The surface this binder covers belongs to an anti-sigma factor antagonist from a Bacillota bacterium, a class of protein that helps control which genes a bacterium transcribes. The patch has two characters. Its middle is greasy, lined with leucines, and its edges are charged, mostly with arginines and lysines and the occasional acid.

Target sequence: MIINAEKIGTAIVARIQGELDMANADQLRASIDEKLDQYETIRDVYLICDAVPFIDSSGLAVLLGRYRKLEERGGKLFIANPSPQARRVMELSGLSKLVGICDNWNPADLQQRGVTNG

Starting binder sequence: SLAERKREYGRILKRLYEGRMREVKLLGNEKAERAVEFVYRVSENAIENAKTAADAKEAVRDFEGFAKVLVAQLKREAAQ

Predicted starting complex, target first:
């Protein structure tokens, strides 16, 4: 699994490539936690998932934990461009009611947030 | 031992699940019931696969944090 994360304003944008499963769930957790620990001003995390074909229970557990950490600091988790399988898992878990789900999303939308699609 | 700690956290998780499921059932929301059960199974698996007691503890915290927010949202909707 490849993770590319960067800070844009008060958000972290993480592009993920590969399945989210037991083999790589800890890598995603550590990558996000490093940024959250490094930058106390971060409120939101966007996970760009158009290259993530599958999420299993281990991957979902990481999403739940990151949701909790962000909720505690007043921020929000966003799942951008989820595959049909990823969307189904989030719907079954109820996360789809708690996280932001963004379709056809790219990082430029942060610079135009509140203008382009609102 | 790690195994003993994981069994302890598994028992705690089960008690939390049972309490939260009772709350959700009283509110009469079938989708929420399925969500709580699904997330319970995810958390149970996370404890089973945890490599440290701290990771198992975090799985319990993650479940309770999720369930707390979901139940609070359901209560607000029911009060409307």
């Amino acid at each position: 699994m490849i993770i590319n994360a960067e800070k844009i304003g008060t958000a972290i944008v993480a592009r993920i490539q590969g399945e989210l499963d037991m083999a790589n769930a800890d890598q995603l957790r550590a990558s996000i936690d490093e940024k959250l620990d490094q930058y106390e001003t971060i409120r939101d995390v966007y996970l760009i998932c158009d290259a993530v074909p599958f999420i299993d229970s281990s991957g979902l557990a990481v999403l739940l934990g990151r949701y909790r950490k962000l909720e505690e600091r007043g921020g929000k988790l966003f799942i951008a461009n989820p595959s049909p399988q990823a969307r189904r898992v989030m719907e079954l878990s109820g996360l789809s009611k708690l996280v932001g789900i963004c379709d056809n999303w790219n990082p430029a939308d942060l610079q135009q947030r509140g203008v382009t699609n609102g | 031992s790690l195994a003993e700690r994981k069994r302890e956290y598994g028992r705690i998780l089960k008690r939390l699940y049972e309490g939260r499921m009772r709350e959700v059932k009283l509110l009469g929301n079938e989708k929420a019931e399925r969500a709580v059960e699904f997330v319970y199974r995810v958390s149970e698996n996370a404890i089973e696969n945890a490599k440290t007691a701290a990771d198992a503890k975090e799985a319990v915290r993650d479940f309770e944090g999720f369930a707390k927010v979901l139940v609070a949202q359901l209560k607000r909707e029911a009060a409307q």

The binder is an 80-residue helical miniprotein that lays two of its helices on this patch. In the starting model, helix 2 places Phe38, Val39 and Val42 on the target's leucines, including Leu60, Leu64 and Leu92. Helix 3 sends Glu58 and Asp62 to the target's Arg68, while Phe66 and Val69 cover the greasy ground near Leu98.

Nothing here was measured: the structures are modelled, and every verdict on binding comes from how a structure prediction model scored the interface. Each trial changes the parent sequence, meaning the best design so far. A substitution is carried forward only if the variant is predicted to bind better.

## Trial 1: Val69→Tyr

Problem: Val69 sits on helix 3 of the binder, where its small, greasy side chain rests on the target's Leu98. Tyrosine is much larger and adds a ring with a hydroxyl. I'd be grateful if you could tell me whether the Val69→Tyr variant is predicted to lose or gain affinity relative to the parent sequence.

Solution: It is predicted to lose affinity, by a large margin, so Val69 stays. The model no longer settles on a confident placement for the binder, which leaves no new contacts to read. A likely reason is size: the space beside Leu98 may not admit so bulky a side chain.

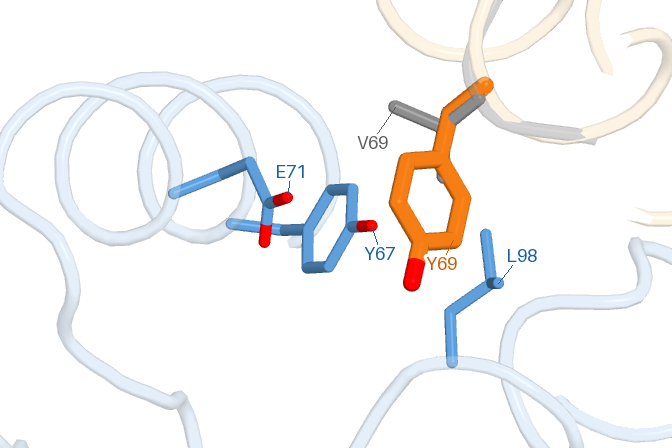
Val69→Tyr, with the old side chain in gray, the new one in orange and the target's Tyr67, Glu71 and Leu98 in blue, the variant laid onto the earlier pose. Dashes in these pictures mark polar contacts in a single prediction; a bond that most other predictions lack is treated as absent in the text.

## Trial 2: Arg61→His

Problem: Arg61, also on helix 3, has mixed company. It forms a salt bridge with the target's Glu72, yet it also lies against the target's Arg68, which carries the same charge. Histidine is shorter and usually only weakly charged. Is predicted binding to the target enhanced by the Arg61→His variant?

Solution: No, it is predicted to be diminished, and Arg61 is kept. The variant's pose is too uncertain to show what His61 touches. One plausible reading is that histidine gives up the attraction to Glu72 without bringing a negative charge to offer Arg68.

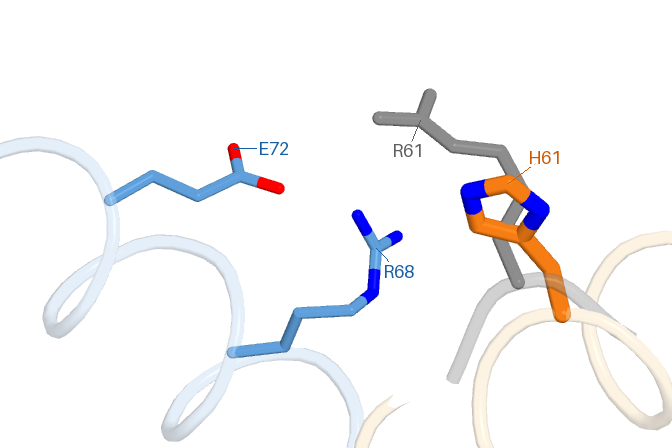
Arg61→His beside the target's Arg68 and Glu72.

## Trial 3: Val42→Tyr

Problem: Val42 is in the greasy core of the interface. From helix 2 it packs against the target's Ser57, Leu60 and Ala61, two of them small residues. Is the Val42→Tyr variant a predicted improvement over the parent sequence for binding the target?

Solution: No, the prediction is a step backward, and the parent sequence is unchanged. The model offers no trustworthy pose for Tyr42. Bulk is again the simplest suspect, since a side chain that fits closely against small neighbors leaves little obvious room for an aromatic ring.

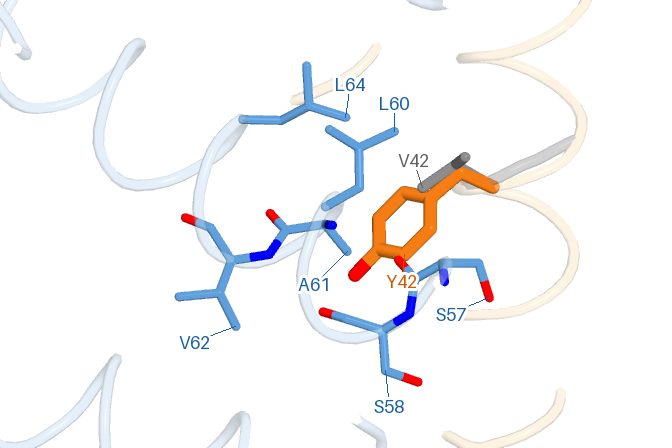
Val42→Tyr near the target's Ser57, Leu60, Ala61 and Leu64, the variant laid onto the earlier pose.

## Trial 4: Ala35→Gln

Problem: Ala35 lies on helix 2 near the edge of the patch. Its methyl group only grazes the target's Leu92, Ser93 and Gly94. Glutamine is longer and polar. Say we engineered Ala35→Gln into the binder. Predicted gain, loss, or no real change in binding?

Solution: A gain, and a large one by prediction. Gln35 joins the parent sequence. Its side chain now hydrogen-bonds to the backbone of the target's Glu91 and packs on Ser93 and Gly94. Nearby, the binder's Lys31 gains a salt bridge with Glu91, and Phe66 reaches Tyr67 and Leu95, while Val39 lets go of Leu64. The likely reason is that a longer, polar side chain can use a polar edge that alanine could not reach.

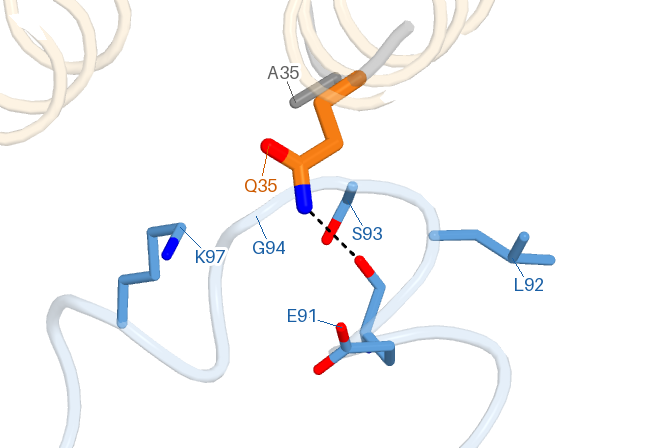
Ala35→Gln with the target's Glu91, Leu92, Ser93, Gly94 and Lys97.

## Trial 5: Glu58→Ile

Problem: Glu58, on helix 3, forms a salt bridge with the target's Arg68. Isoleucine swaps that negative charge for a greasy, branched side chain. Is the Glu58→Ile variant predicted to be a stronger binder?

Solution: No, it is predicted to be a much weaker one, and Glu58 remains. No reliable pose emerges for the variant. Losing the charge that pairs with Arg68 is a reasonable explanation, since isoleucine has nothing comparable to offer an arginine.

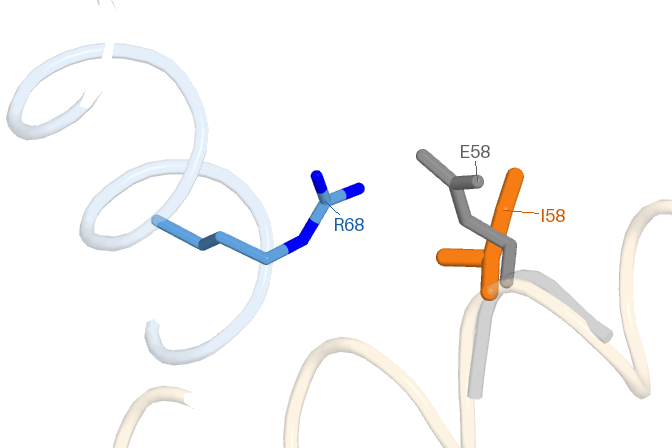
Glu58→Ile facing the target's Arg68, the variant laid onto the earlier pose.

## Trial 6: Glu58→Gln

Problem: The same position allows a finer test. Glutamine is nearly the same size as glutamate and still polar, but it is neutral, so the salt bridge with the target's Arg68 cannot form. Does Glu58→Gln reduce predicted binding to the target?

Solution: Yes, the model has it reducing binding, again by a large margin. Glu58 is retained. The pose is once more too unsure to give contacts. Because glutamine closely matches glutamate in size, the missing negative charge is the likeliest culprit.

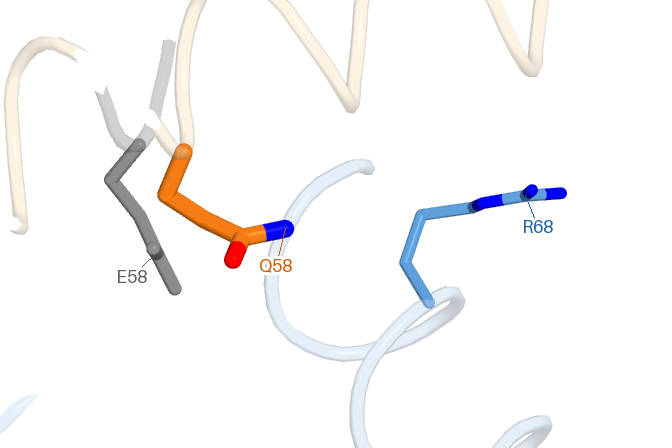
Glu58→Gln beside the target's Arg68.

## Trial 7: Asn49→Trp

Problem: Asn49 sits toward the end of helix 2 and makes only light contact with the target's Met22 and Ser58. Tryptophan, the largest side chain, would offer far more surface. I'd be glad to know whether the Asn49→Trp variant is predicted to lose or gain affinity relative to the parent sequence.

Solution: It is predicted to lose affinity, and heavily, so Asn49 stays in place. The model cannot place the variant with confidence. Light contact does not necessarily mean spare room, and tryptophan may simply be too big here.

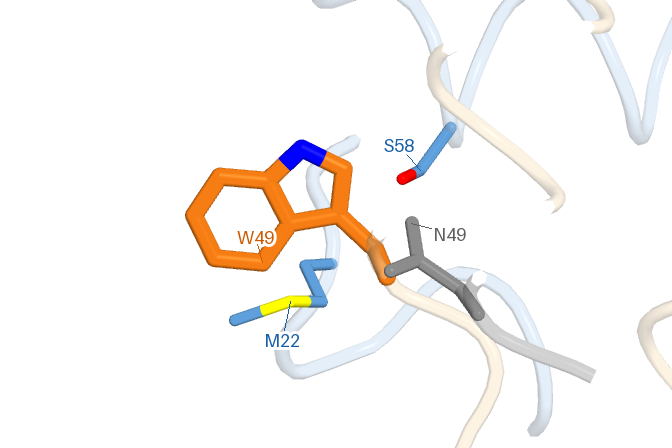
Asn49→Trp near the target's Met22 and Ser58.

## Trial 8: Asp62→Tyr

Problem: Asp62, on helix 3, does two jobs: it packs against the target's Gly65 and forms a salt bridge with Arg68. Tyrosine is bigger and carries no negative charge under ordinary conditions. Is predicted binding enhanced by the Asp62→Tyr variant?

Solution: No, it is strongly diminished in the prediction, and Asp62 is kept. There is no dependable pose to inspect. The substitution removes a charge and adds bulk at once, so either could be to blame, and this trial cannot separate them.

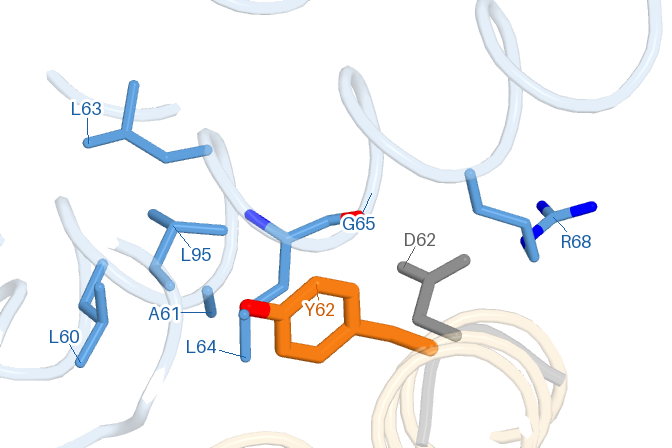
Asp62→Tyr with the target's Ala61, Leu64, Gly65 and Arg68, the variant laid onto the earlier pose.

## Trial 9: Phe66→Thr

Problem: Phe66 is a central greasy anchor on helix 3. In the current parent sequence it packs on the target's Leu64, Tyr67, Gly94, Leu95 and Leu98. Threonine is smaller and partly polar. Is the Phe66→Thr variant a predicted improvement over the parent sequence?

Solution: No, it is a large step backward by prediction, and Phe66 remains. The variant has no well-defined pose. Threonine probably cannot fill the space or cover the greasy surface that the phenylalanine ring does.

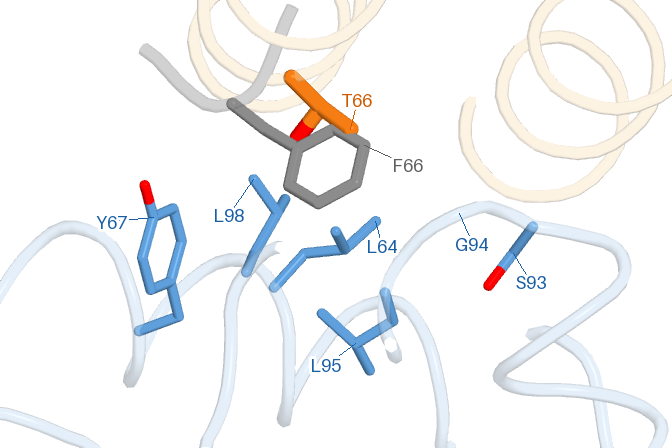
Phe66→Thr among the target's Leu64, Tyr67, Leu95 and Leu98.

## Trial 10: Lys51→Leu

Problem: Lys51 lies in the loop between helices 2 and 3, at the margin of the interface, where it just reaches the target's Asp26. Leucine removes the positive charge. Say we engineered Lys51→Leu into the binder. Predicted gain, loss, or no real change in binding?

Solution: A loss, and a large one in the model's view. Lys51 is kept. Leu51 has no lasting contact with the target, and the binder as a whole is posed differently. Losing a charge near Asp26 may contribute, but so slight a contact does not explain a drop of this size.

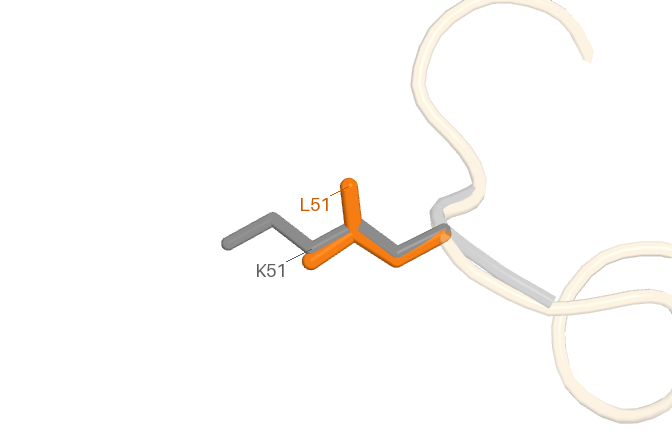
Lys51→Leu, with the old binder laid onto the new pose and no target residue close enough to be drawn.

## Trial 11: Lys31→Arg

Problem: Lys31, on helix 2, holds a salt bridge with the target's Glu91. Arginine keeps the positive charge on a longer, bulkier side chain. Is the Lys31→Arg variant predicted to be a stronger binder?

Solution: No, it is predicted to be a weaker binder, and Lys31 stays. Arg31 loses the bridge to Glu91 and instead comes near the target's Lys97, which has the same charge. The binder's Lys51 picks up a salt bridge with Asp26, though that does not rescue the score. The swap of an attraction for a likely repulsion fits the result.

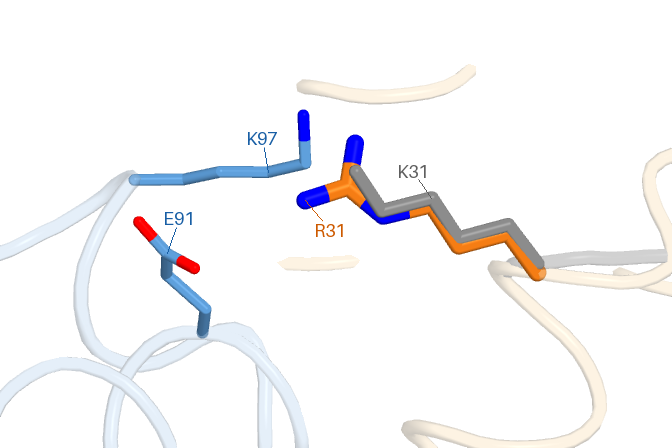
Lys31→Arg between the target's Glu91 and Lys97.

## Trial 12: Phe38→Ala

Problem: Phe38, on helix 2, packs on the target's Leu60, Leu92 and Ser93. Alanine cuts the ring away and leaves a single methyl group. Does Phe38→Ala reduce predicted binding to the target?

Solution: Yes, the prediction is a large reduction, so Phe38 is retained. The model loses its confident pose. Alanine is still nonpolar but far smaller, so the likely cost is greasy contact with the leucines.

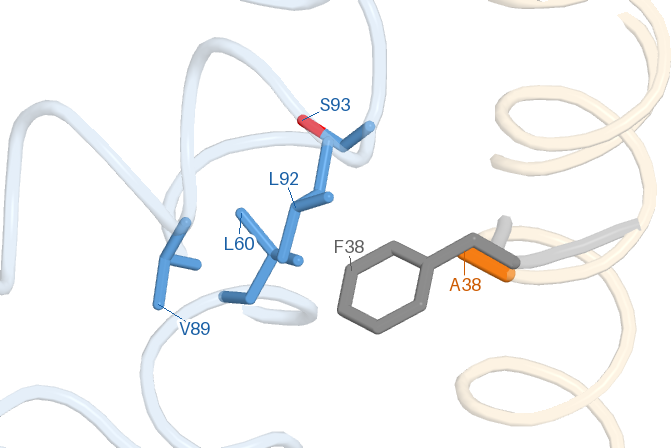
Phe38→Ala against the target's Leu60, Val89, Leu92 and Ser93, the variant laid onto the earlier pose.

## Trial 13: Phe38→Val

Problem: Valine is a milder cut at the same site. It is greasier and larger than alanine, but still well short of the phenylalanine that covers the target's Leu60, Leu92 and Ser93. Could you tell me whether the Phe38→Val variant is predicted to lose or gain affinity relative to the parent sequence?

Solution: It is predicted to lose affinity, once more by a wide margin, and Phe38 stays. No firm pose is available. Together with the alanine result, this suggests that being greasy is not enough here and that the size of the ring matters.

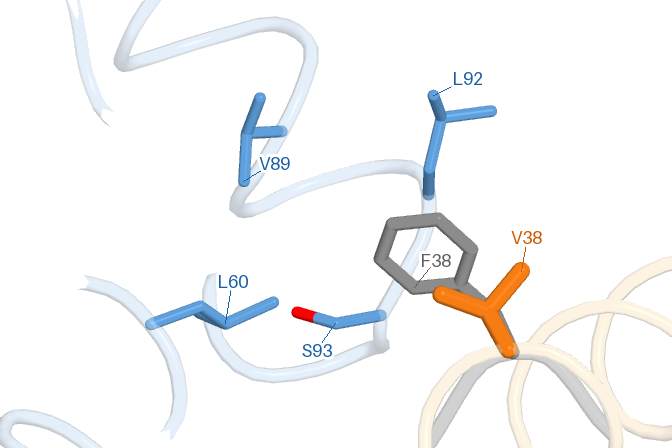
Phe38→Val against the target's Leu60, Val89, Leu92 and Ser93, the variant laid onto the earlier pose.

## Trial 14: Lys51→Ala

Problem: Back in the loop, Lys51 still makes only a fleeting contact with the target's Asp26. Alanine removes both the charge and most of the side chain. Is predicted binding enhanced by the Lys51→Ala variant?

Solution: No, it is greatly diminished by prediction, and Lys51 remains. The variant's pose is unresolved. As with leucine, the positive charge is gone, but the faint contact with Asp26 does not account for the size of the effect.

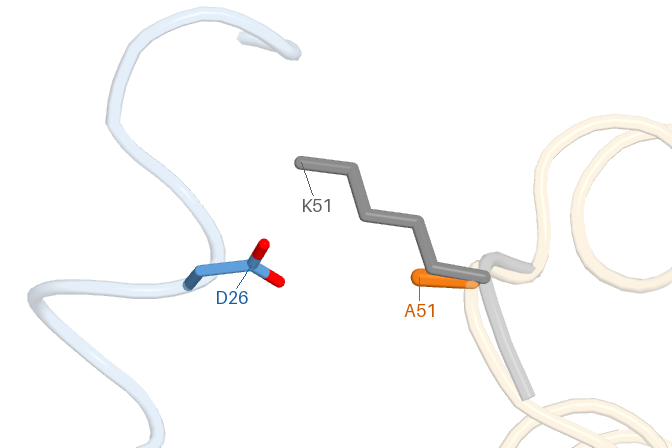
Lys51→Ala near the target's Asp26, the variant laid onto the earlier pose.

## Trial 15: Arg61→Glu

Problem: Arg61 still has its salt bridge with the target's Glu72 and its uneasy closeness to Arg68. Glutamate reverses the charge, giving up the first partner and facing the second with an opposite sign. Is the Arg61→Glu variant a predicted improvement over the parent sequence?

Solution: Yes, the prediction is an improvement, and Glu61 is carried forward. The contacts are less tidy than the verdict: Glu61 only grazes Arg68, and the binder's Glu58 loses its own bridge to that arginine. Relief from like charges is the probable benefit, though the modelled contacts do not prove it.

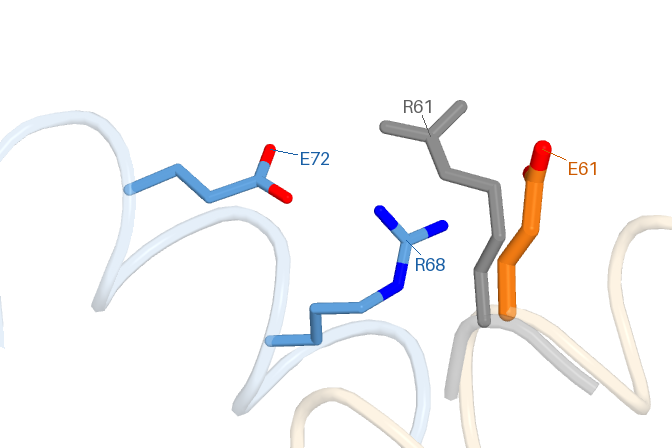
Arg61→Glu between the target's Arg68 and Glu72.

## Trial 16: Lys31→Val

Problem: Lys31 pairs with the target's Glu91. Valine is short, greasy and uncharged. Say we engineered Lys31→Val into the binder. Predicted gain, loss, or no real change in binding?

Solution: A loss, predicted to be large, so Lys31 stays. Val31 finds no stable partner on the target. Elsewhere, Lys51 gains a bridge to Asp26 and Glu61 one to Arg68, but Phe38 comes off Leu92, Asn49 off Met22 and Phe66 off Tyr67. The missing attraction to Glu91 is a likely part of the cost.

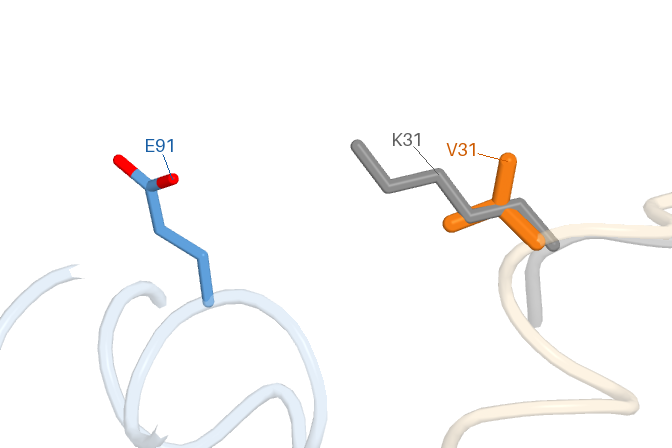
Lys31→Val beside the target's Glu91.

## Trial 17: Glu77→Tyr

Problem: Glu77, near the far end of helix 3, forms a salt bridge with the target's Lys97. Tyrosine trades the acid for a large aromatic ring. Is the Glu77→Tyr variant predicted to be a stronger binder?

Solution: No, it is predicted to be a far weaker binder, and Glu77 is kept. The model gives no secure pose. The loss of a negative charge opposite a lysine is the plainest explanation, although the added bulk could matter too.

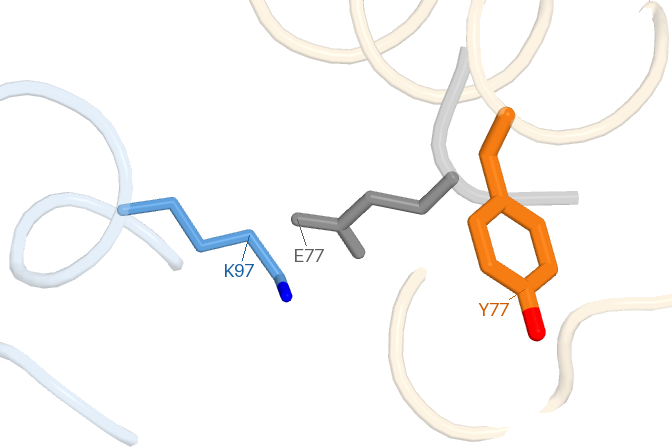
Glu77→Tyr facing the target's Lys97, the variant laid onto the earlier pose.

## Trial 18: Val69→Ala

Problem: Val69 returns, this time facing a smaller replacement. In the current parent sequence it packs on the target's Tyr67, Glu71 and Leu98. Does Val69→Ala reduce predicted binding to the target?

Solution: No, it is predicted to increase it, and Ala69 joins the parent sequence. Ala69 still packs on Tyr67 and Leu98 but leaves Glu71, while the binder's Gln73 now rests on Lys97. With tyrosine disfavored and alanine favored, a tight space that suits a small side chain is a fair inference.

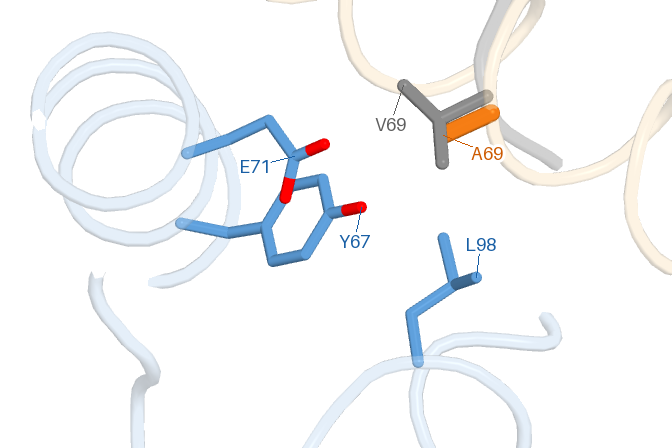
Val69→Ala with the target's Tyr67, Glu71 and Leu98.

## Trial 19: Glu58→Gln

Problem: The substitution from trial 6 comes up again in a changed setting. Glu58 now forms its salt bridge with the target's Arg66, and the binder has a second acid close by at Glu61. Would you expect the Glu58→Gln variant to lose or gain affinity relative to the parent sequence?

Solution: It is predicted to lose affinity, and by a large margin, so Glu58 stays. Gln58 merely brushes Arg68, and the bridge to Arg66 is gone. The charge still appears to matter here, even with Glu61 nearby.

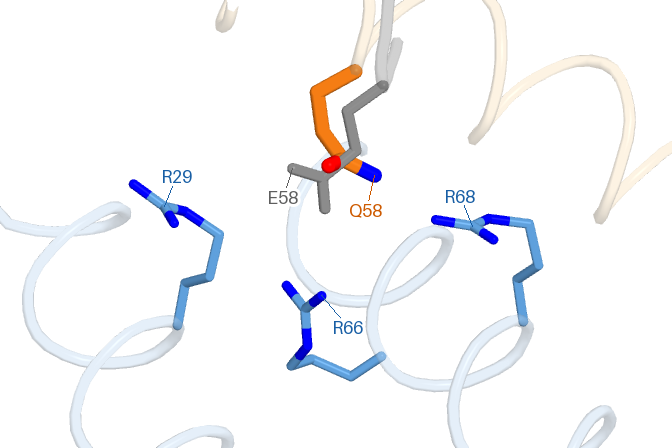
Glu58→Gln near the target's Arg29, Arg66 and Arg68.

## What this target wants from a binder

The best design overall is the parent sequence after Val69→Ala. It carries Ala35→Gln, Arg61→Glu and Val69→Ala, and it is predicted to bind far better than the starting design.

Final binder sequence: SLAERKREYGRILKRLYEGRMREVKLLGNEKAERQVEFVYRVSENAIENAKTAADAKEAVEDFEGFAKALVAQLKREAAQ

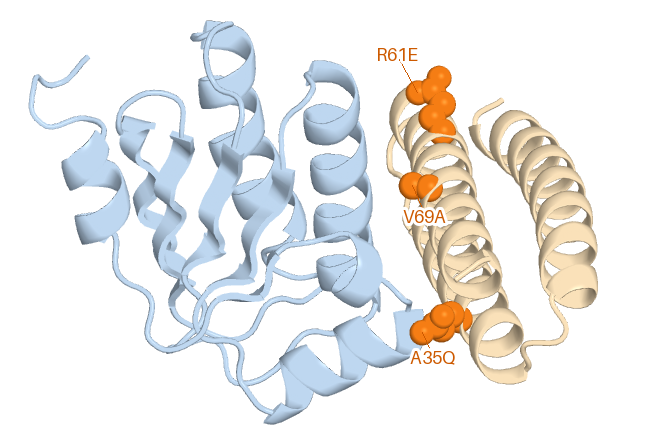
The whole final complex, with the target in pale blue, the binder in pale orange and the changed side chains as orange spheres.

The predictions favor a greasy center with a charged rim matched to the target. Phe38 and Phe66 anchor the center against the leucines, and the smaller replacements tried there all score much worse. Val42 and Ala69 sit where space seems short: tyrosine is disfavored at both, and alanine beats valine at position 69. Tryptophan at position 49 also fares badly.

Around the rim, acids suit the target's basic residues. Glu58 faces Arg66 or Arg68, Asp62 pairs with Arg68 and Glu77 with Lys97. Removing the acid is costly at each, most clearly at position 58, where near-identical glutamine fails twice. At position 61, glutamate is favored over arginine, while histidine scored worse than arginine in the starting design.

Helix 2 needs a different touch where it meets Glu91. Lysine is preferred at position 31, over both arginine and valine, and a long polar glutamine at position 35 can reach the backbone. Lys51 is best left alone, though its contacts don't say why.

So the predictions favor keeping the two phenylalanines, placing acids opposite the arginines and Lys97, and using small side chains where the fit is close. They warn against bulky aromatics at the crowded positions tested and against neutralizing the charges that already have a partner.